An antibody Fv against ribosomal protein L7ae

Our target is the 50S ribosomal protein L7ae from an Oscillospiraceae bacterium, a member of a family of RNA-binding proteins. The site is a mostly helical surface where exposed aromatic and aliphatic side chains lie among charged and polar ones.

Here is the target: MPNDRFLSLLGLARRAGKISLGFDSSVGSAIKKESALILTTKDISPKSMKELRYALTQCQVDIFEIPYDIDDMRSAVGKAVRIVSVNDGGFAAQARQLLNAVKGEE

And here is the starting Fv: VH: EVQLVESGGGLVQPGGSLRLSCATSGYTFRYFPTHWVRQAPGKGLEWVASISSDGSNTNYNQRFKGRFTISLDKSKRTAYLQMNSLRAEDTAVYYCASYKRGRGFYWGQGTLVTVSS VL: DIQMTQSPSSLSASVGDRVTITCRASQSIIDSLNHALHWYQQKPGKAPKVLISYTSDLESGVPSRFSGSGSGTDFTLTISSLQPEDFATYYCQHLKGLPLTFGQGTKVEIK

Structure prediction before any mutation:
């Protein structure tokens, strides 16, 4: 809960209406140029990752793998999904910053 | 079963226009882009244009300088390539290509465009 | 724009040979997660077929004698034991960004 700033950030982004959940909504947001960052869980299948990347071929959006699984996502954003789109530059910048800090501590 | 079938190719004089069609069956345009790729006789593959599944995002090889326009008609399950101001160097087989979630990549058989006086 | 250069342009080989085709990008095609490089096979009069997506992912129905590897700017397609049906032209393509350029192709012929 308070120990995980990244998952808390995603919860805030969801409550602010700045996150899309799941493959369909996330790809839709990217196609409409609403996505600032796509996040995938560590337990995403290789096939799902390949399909996501191919769906986003024409989109200028980064895809970052996060060190969380689908259960973490259910807790943080209220839906068991492996793919989300962060639809706000501010939230996306903070997400990148927190991801860099987590990887640096490991 | 997914099929992509190109049509609309033929012989046209320089300066002319053609509209190519890519009819799809067993597939609706969802999530994945549709591409046009061409191949001049005896030459390699060249990307021409791409369109997002909802038609809102189009991208073009700048080599064609606005002479070609890609579009979708989702109700007809058809993608189009409008080619204007055609030149002899546009002579090629034109393929459409797409992807179906869970199934993979699909290419049509191609349609030949010949630009000659 | 990213240019893709294949080597060799053509080769002659016998059934059973190990064949290696290389593809070099003019700049890195690493995106945030993986290398966006596809390999295609094309037989005369036919549409191209995707053999390998994203450097090393073997497409459904493609024999295991095909494999792909590489990173950064340098990529290879390997056919471990060439079969009669493998005589074709092979293309690489990047999907890092626009335009989506192809290599010039490598024709594999029977010796």

Every structure we look at is predicted, and every verdict on binding is computed from those structures rather than measured. Numbering runs sequentially along each chain instead of following an antibody scheme. Binder residues carry VH or VL, and all others belong to the target.

At the start, VH Y31 lies against target F23, D24 and V27 on one helix. On another, target Y54 is surrounded by VH F32, VH Y99, VH F105 and VL L95. VH R101 forms salt bridges with target D24 and E51, VL E59 with K50, and VL D31 with R53, while CDR-H2 hydrogen-bonds to Q58. We compare each mutant with the parent, meaning the best design so far.

We begin with VL S53I, and the modelled complex seems more loosely bound. Serine and isoleucine alike only graze target K50 from this framework position. The losses are across the interface, where VH S50, VH S52 and VH N57 give up their backbone hydrogen bonds with Q58. The bulkier side chain may shift how the Fv sits, but the local contacts do not explain it. We keep the parent.

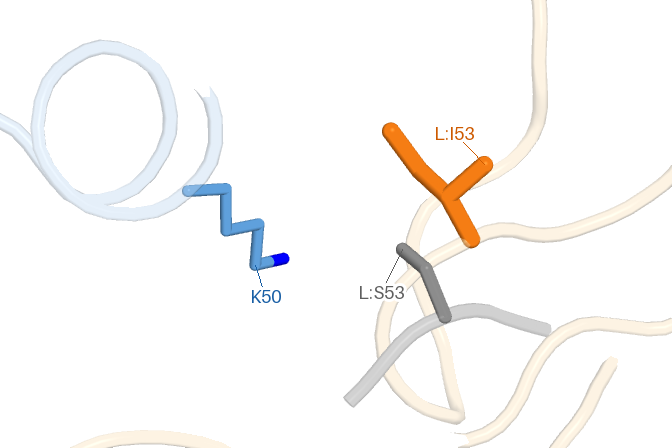
VL S53I beside target K50, with the old side chain gray, the new one orange and the target blue. In every panel, a dashed line is a polar contact in that particular model; a bond that most other predictions lack is treated as absent in the text.

After VH Y99K together with VL D31Q, predicted binding deteriorates sharply. In the parent, the CDR-H3 tyrosine lies against target E51 and Y54 and hydrogen-bonds to E51, while the CDR-L1 aspartate pairs with R53. The mutant cannot be placed reliably on the target, so we have no new contacts to read. An aromatic ring and a complementary charge go at once, and we cannot divide the blame.

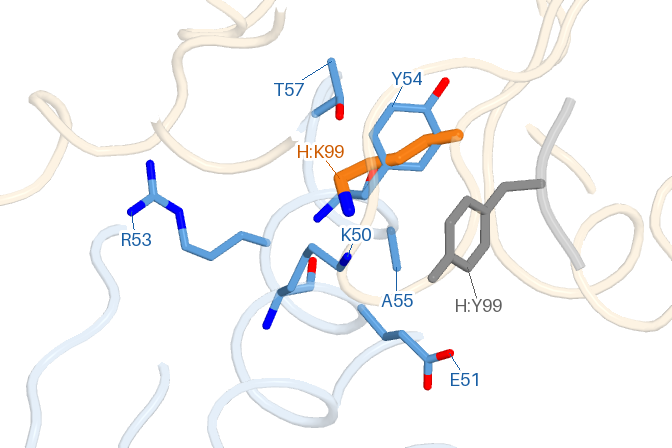
VH Y99K, laid onto the parent's pose, with target K50, E51, R53 and Y54.

For VH Y31I, predicted affinity falls far below the parent's. This CDR-H1 isoleucine still touches target D24 and V27, but it no longer reaches F23 and has no hydroxyl to offer D24. Its neighbours VH F32 and VH P33 also lose contact with E51 and A55, respectively. The patch seems to need the reach of a broad ring, beyond simple hydrophobicity.

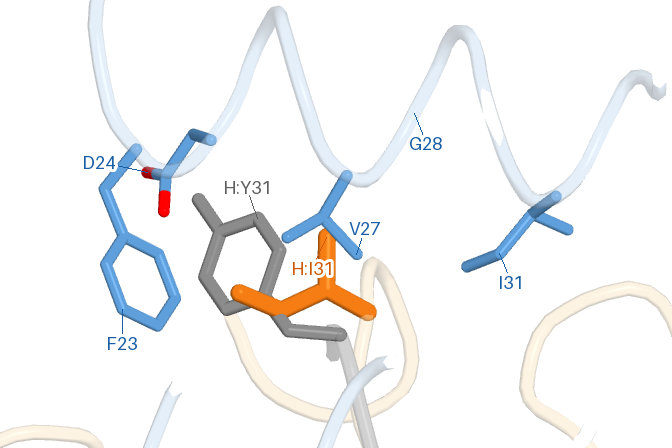
VH Y31I with target F23, D24 and V27.

With VH N59T, the complex is predicted to be held less tightly. The asparagine in CDR-H2 hardly meets target Q58, and the threonine actually makes a hydrogen bond to it. However, VL D31 loses its salt bridge with R53, VL Y54 its bond to the backbone of target Y54, and VL L100 its contact with T57. One local gain apparently does not pay for a loosened light chain.

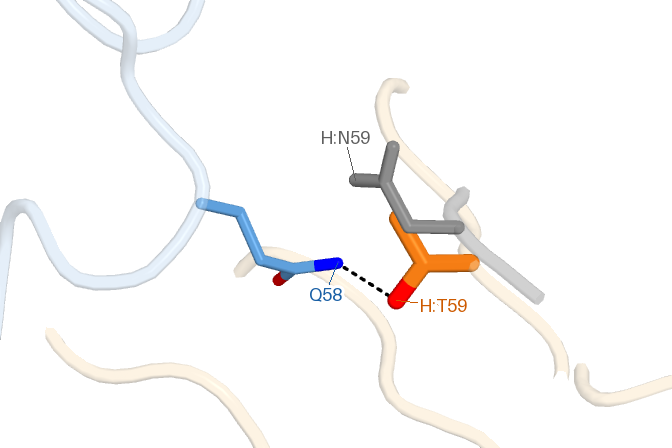
VH N59T beside target Q58.

Following VH R101V, computed binding worsens. The CDR-H3 arginine lies on target F23 and bridges the acidic D24 and E51, whereas the short, neutral valine merely touches E51. VH Y99 and VH G102 also lose their hydrogen bonds with E51, and VH H35 its bond with target Y54. A long, positive side chain plausibly suits this acidic spot in the present pose.

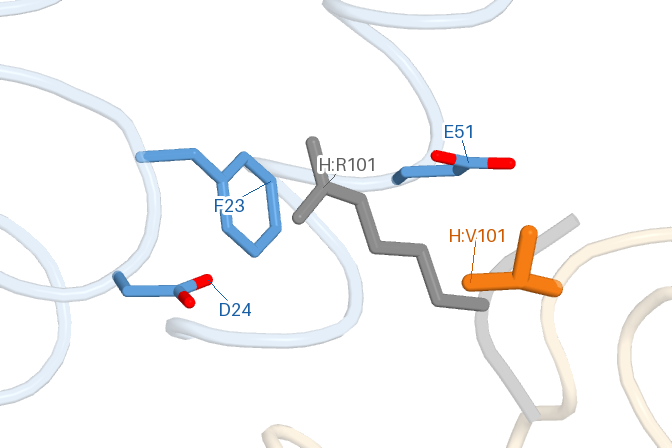
VH R101V with target F23, D24 and E51.

Next is VH S53T, whose predicted affinity drops steeply. The CDR-H2 serine only brushes target I31, and with threonine no dependable binding pose emerges. An extra methyl group might crowd the loop or alter its shape, but the contacts leave so large an effect unexplained.

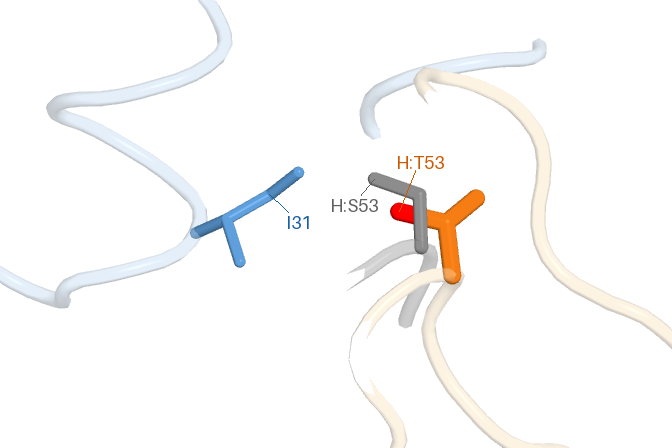
VH S53T near target I31.

With VH S52R, the modelled complex looks looser. The serine's backbone hydrogen bond with target Q58 gives way to an arginine that leans on I31 and bonds to the backbone of A55 and T57. CDR-H1 rearranges too: VH F29 moves onto F23 and D24, while VH Y31 leaves them for G28. Making room for the long side chain seems to cost more than its new bonds return.

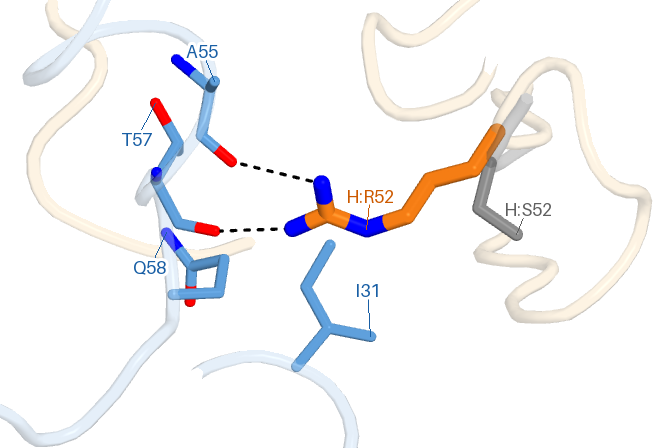
VH S52R with target I31, A55, T57 and Q58, the parent laid onto the new pose.

After VH G102S, predicted binding remains comparable. Serine keeps the backbone hydrogen bond that glycine makes with target E51, as we might expect of a bond that needs no side chain. VH S52 loses its bond with Q58 at no evident cost. This spot in CDR-H3 tolerates a small side chain, but with no gain we stay with the starting design.

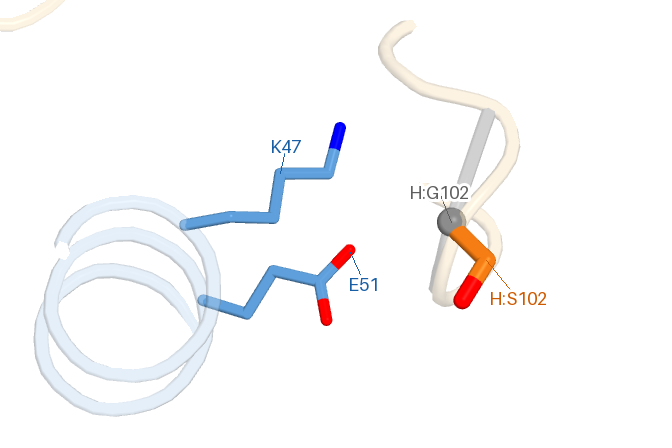
VH G102S with target K47 and E51.

For VL K96R together with VL P99T, predicted affinity rises above the parent's. Neither CDR-L3 position makes a lasting contact with the target, before or after. The changes appear in the heavy chain, where VH Y31 and VH S53 gain backbone hydrogen bonds with Q58 and VH S52 rests against it. Meanwhile VH Y31 loses its bond to D24, and VH F32 and VH P33 slip off E51 and A55. Replacing a proline could reshape the loop and reseat the Fv, but we cannot credit either substitution alone. Both go forward in the new parent.

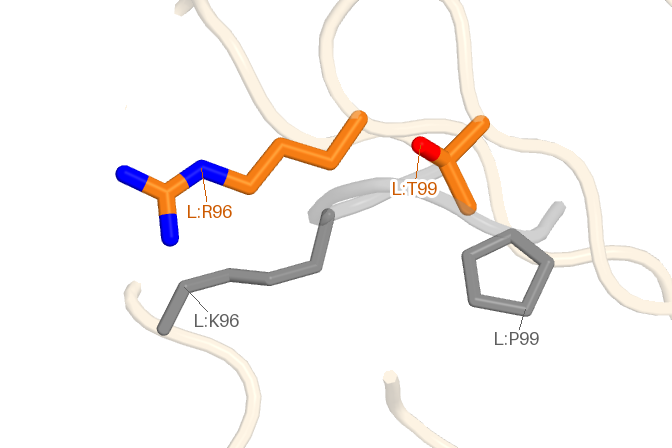
VL K96R and VL P99T, the earlier binder laid onto the new pose, with no target residue close enough to draw.

With VH Y99F, the complex is expected to be more loosely bound. The ring still lies against target E51 and Y54, but the hydrogen bond to E51 goes with the hydroxyl. A new salt bridge between VL D57 and K50 does not make up the difference. In this parent, the polar tip of the tyrosine appears to contribute alongside its ring.

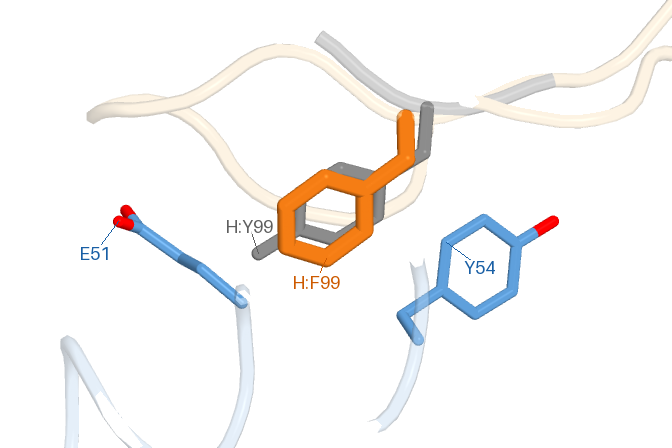
VH Y99F with target E51 and Y54.

Following VL L33R, computed binding is about unchanged. The CDR-L1 leucine rests against target R53 and I63, while the arginine turns to D62 and forms a salt bridge. This looks like an even trade of nonpolar contact for a charge pair at the rim of the site, and the leucine stays.

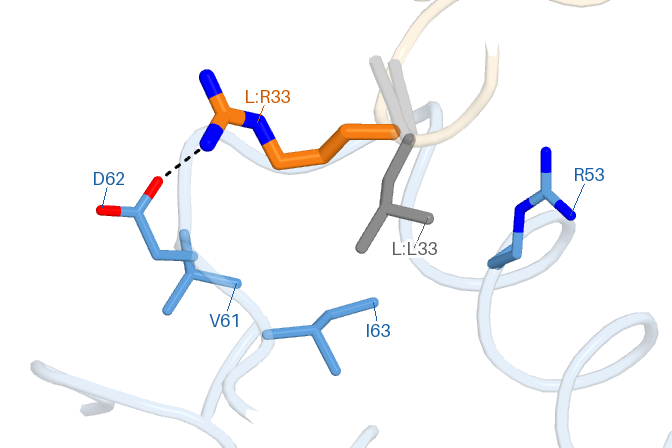
VL L33R with target R53, D62 and I63.

For VH K100L, predicted affinity increases. Neither lysine nor leucine holds a steady contact with the target from this CDR-H3 position. Nearby, though, VH Y27 now lies on F23 and hydrogen-bonds to E51, and VH F32 returns to E51. In exchange, VH R101 leaves F23, VH Y99 loses its bond to E51, and VH H35 loses its bond to target Y54. The leucine probably changes how the heavy-chain loops settle together, letting CDR-H1 take over some of CDR-H3's work. This mutant becomes the parent.

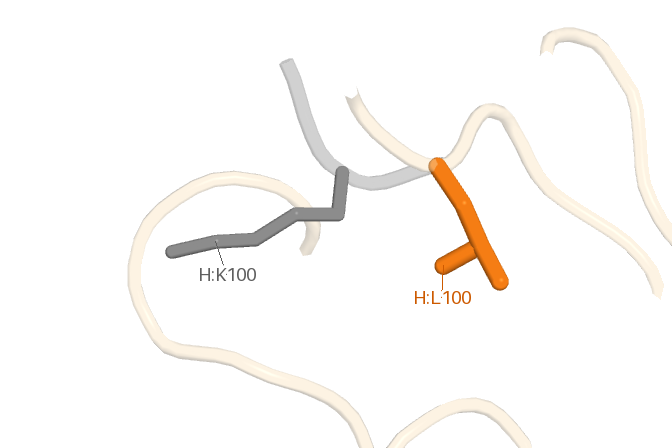
VH K100L, with no target residue close enough to draw.

With VH F32N and VL S32D together, the modelled complex seems far more loosely bound. The phenylalanine spans target E51, Y54 and A55, whereas asparagine keeps only A55, adding a bond to its backbone. The VL aspartate preserves the serine's backbone hydrogen bond with R53. VH Y27 lets go of F23 and E51, although VH R101 returns to F23 and D24. The missing ring is the likelier cause, but the pair does not isolate it.

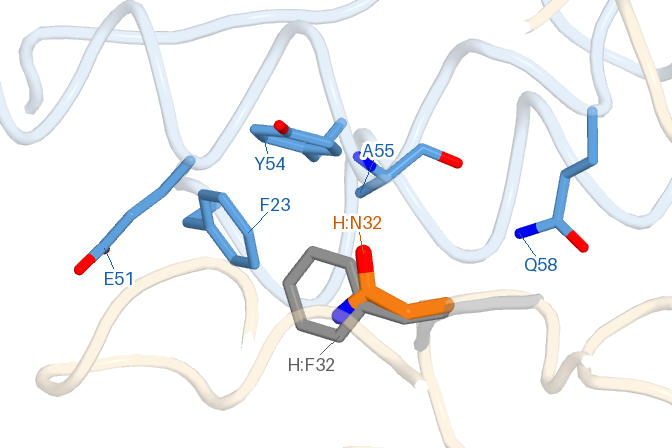
VH F32N with target E51, Y54 and A55.

After VH S53A with VH R101Y, predicted binding deteriorates badly. Alanine keeps the backbone hydrogen bond with target Q58 but loses the one made by the serine hydroxyl. The tyrosine settles against E51, which the arginine in this parent scarcely reaches, while VH Y27 leaves F23 and E51 and VH F32 leaves E51. The lost hydroxyl, the lost charge or crowding by the new ring could each contribute.

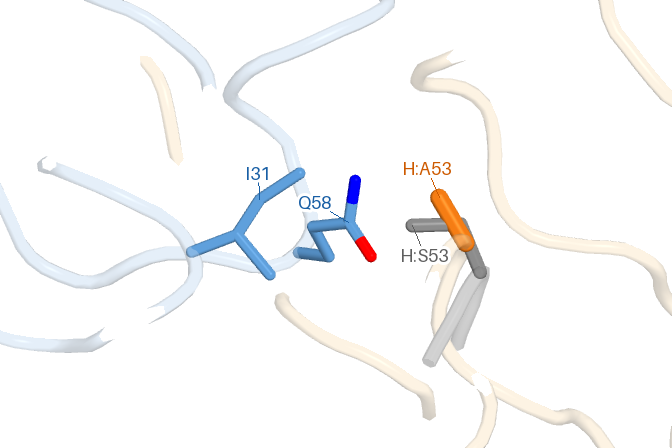
VH S53A with target I31 and Q58.

For VH Y99R, predicted affinity is greatly reduced. Arginine touches target E51 and Y54 just as tyrosine does, yet forms no salt bridge with the glutamate, and VH Y27 again comes away from F23 and E51. Taken with the phenylalanine and lysine mutants, this suggests that the position is fitted to tyrosine, and that a nearby acid is not reason enough to add a positive charge.

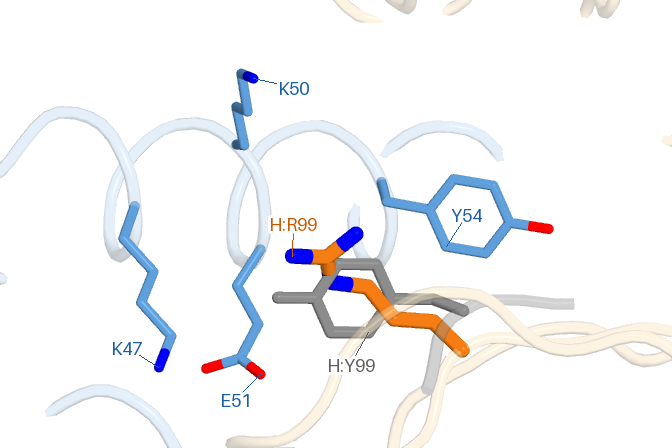
VH Y99R with target K50, E51 and Y54.

With VL D57Y, the modelled complex seems just as tightly bound. The CDR-L2 aspartate touches target K50, and the larger tyrosine extends to P46 and K47 as well. VH Y99 regains its bond to E51 and reaches K50, and VH P33 meets T57, but VH Y27 and VH F32 lose their hold around F23 and E51. Gains and losses appear to cancel, so the parent stands.

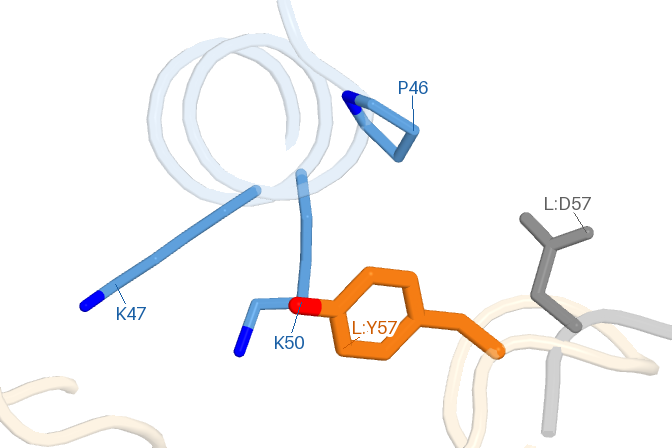
VL D57Y with target P46, K47 and K50.

Our best design therefore carries VL K96R, VL P99T and VH K100L. It is predicted to bind better than the start, with a confidently modelled interface.

Here is its sequence: VH: EVQLVESGGGLVQPGGSLRLSCATSGYTFRYFPTHWVRQAPGKGLEWVASISSDGSNTNYNQRFKGRFTISLDKSKRTAYLQMNSLRAEDTAVYYCASYLRGRGFYWGQGTLVTVSS VL: DIQMTQSPSSLSASVGDRVTITCRASQSIIDSLNHALHWYQQKPGKAPKVLISYTSDLESGVPSRFSGSGSGTDFTLTISSLQPEDFATYYCQHLRGLTLTFGQGTKVEIK

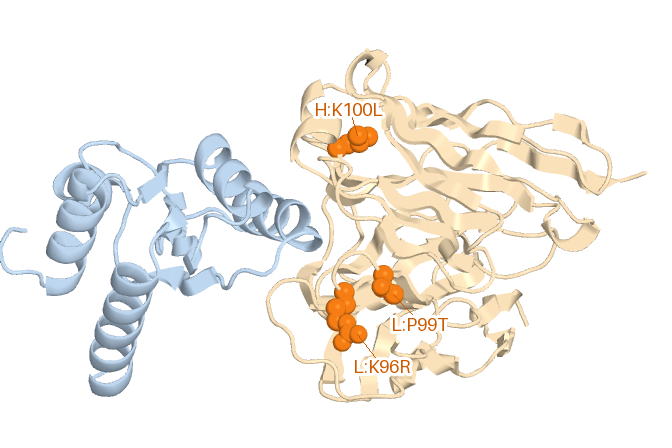
The final complex, with the target pale blue, the binder pale orange and the side chains that differ from the start as orange spheres.

So what does this target want? The predictions favor an aromatic core: tyrosine at VH 31 over target F23, D24 and V27, tyrosine at VH 99 against E51 and Y54, and probably phenylalanine at VH 32 beside it. In the best design, VH Y27 adds a ring at F23 and a hydrogen bond to E51. Near target Q58 they favor small serines at VH 52 and VH 53, and they favor keeping arginine at VH 101. On the light-chain side, the acidic VL D31 and VL E59 match target R53 and K50, although neither is tested alone.

There is some latitude at VL 33, VL 57 and VH 102. The predictions argue against removing the core rings, putting a positive charge at VH 99, enlarging those CDR-H2 serines, or placing a branched side chain at VH 59 or VL 53. And the predicted gains come from CDR-H3 and CDR-L3 positions with no steady target contact, so favor substitutions that help the loops seat their contact residues, and judge each by the whole interface.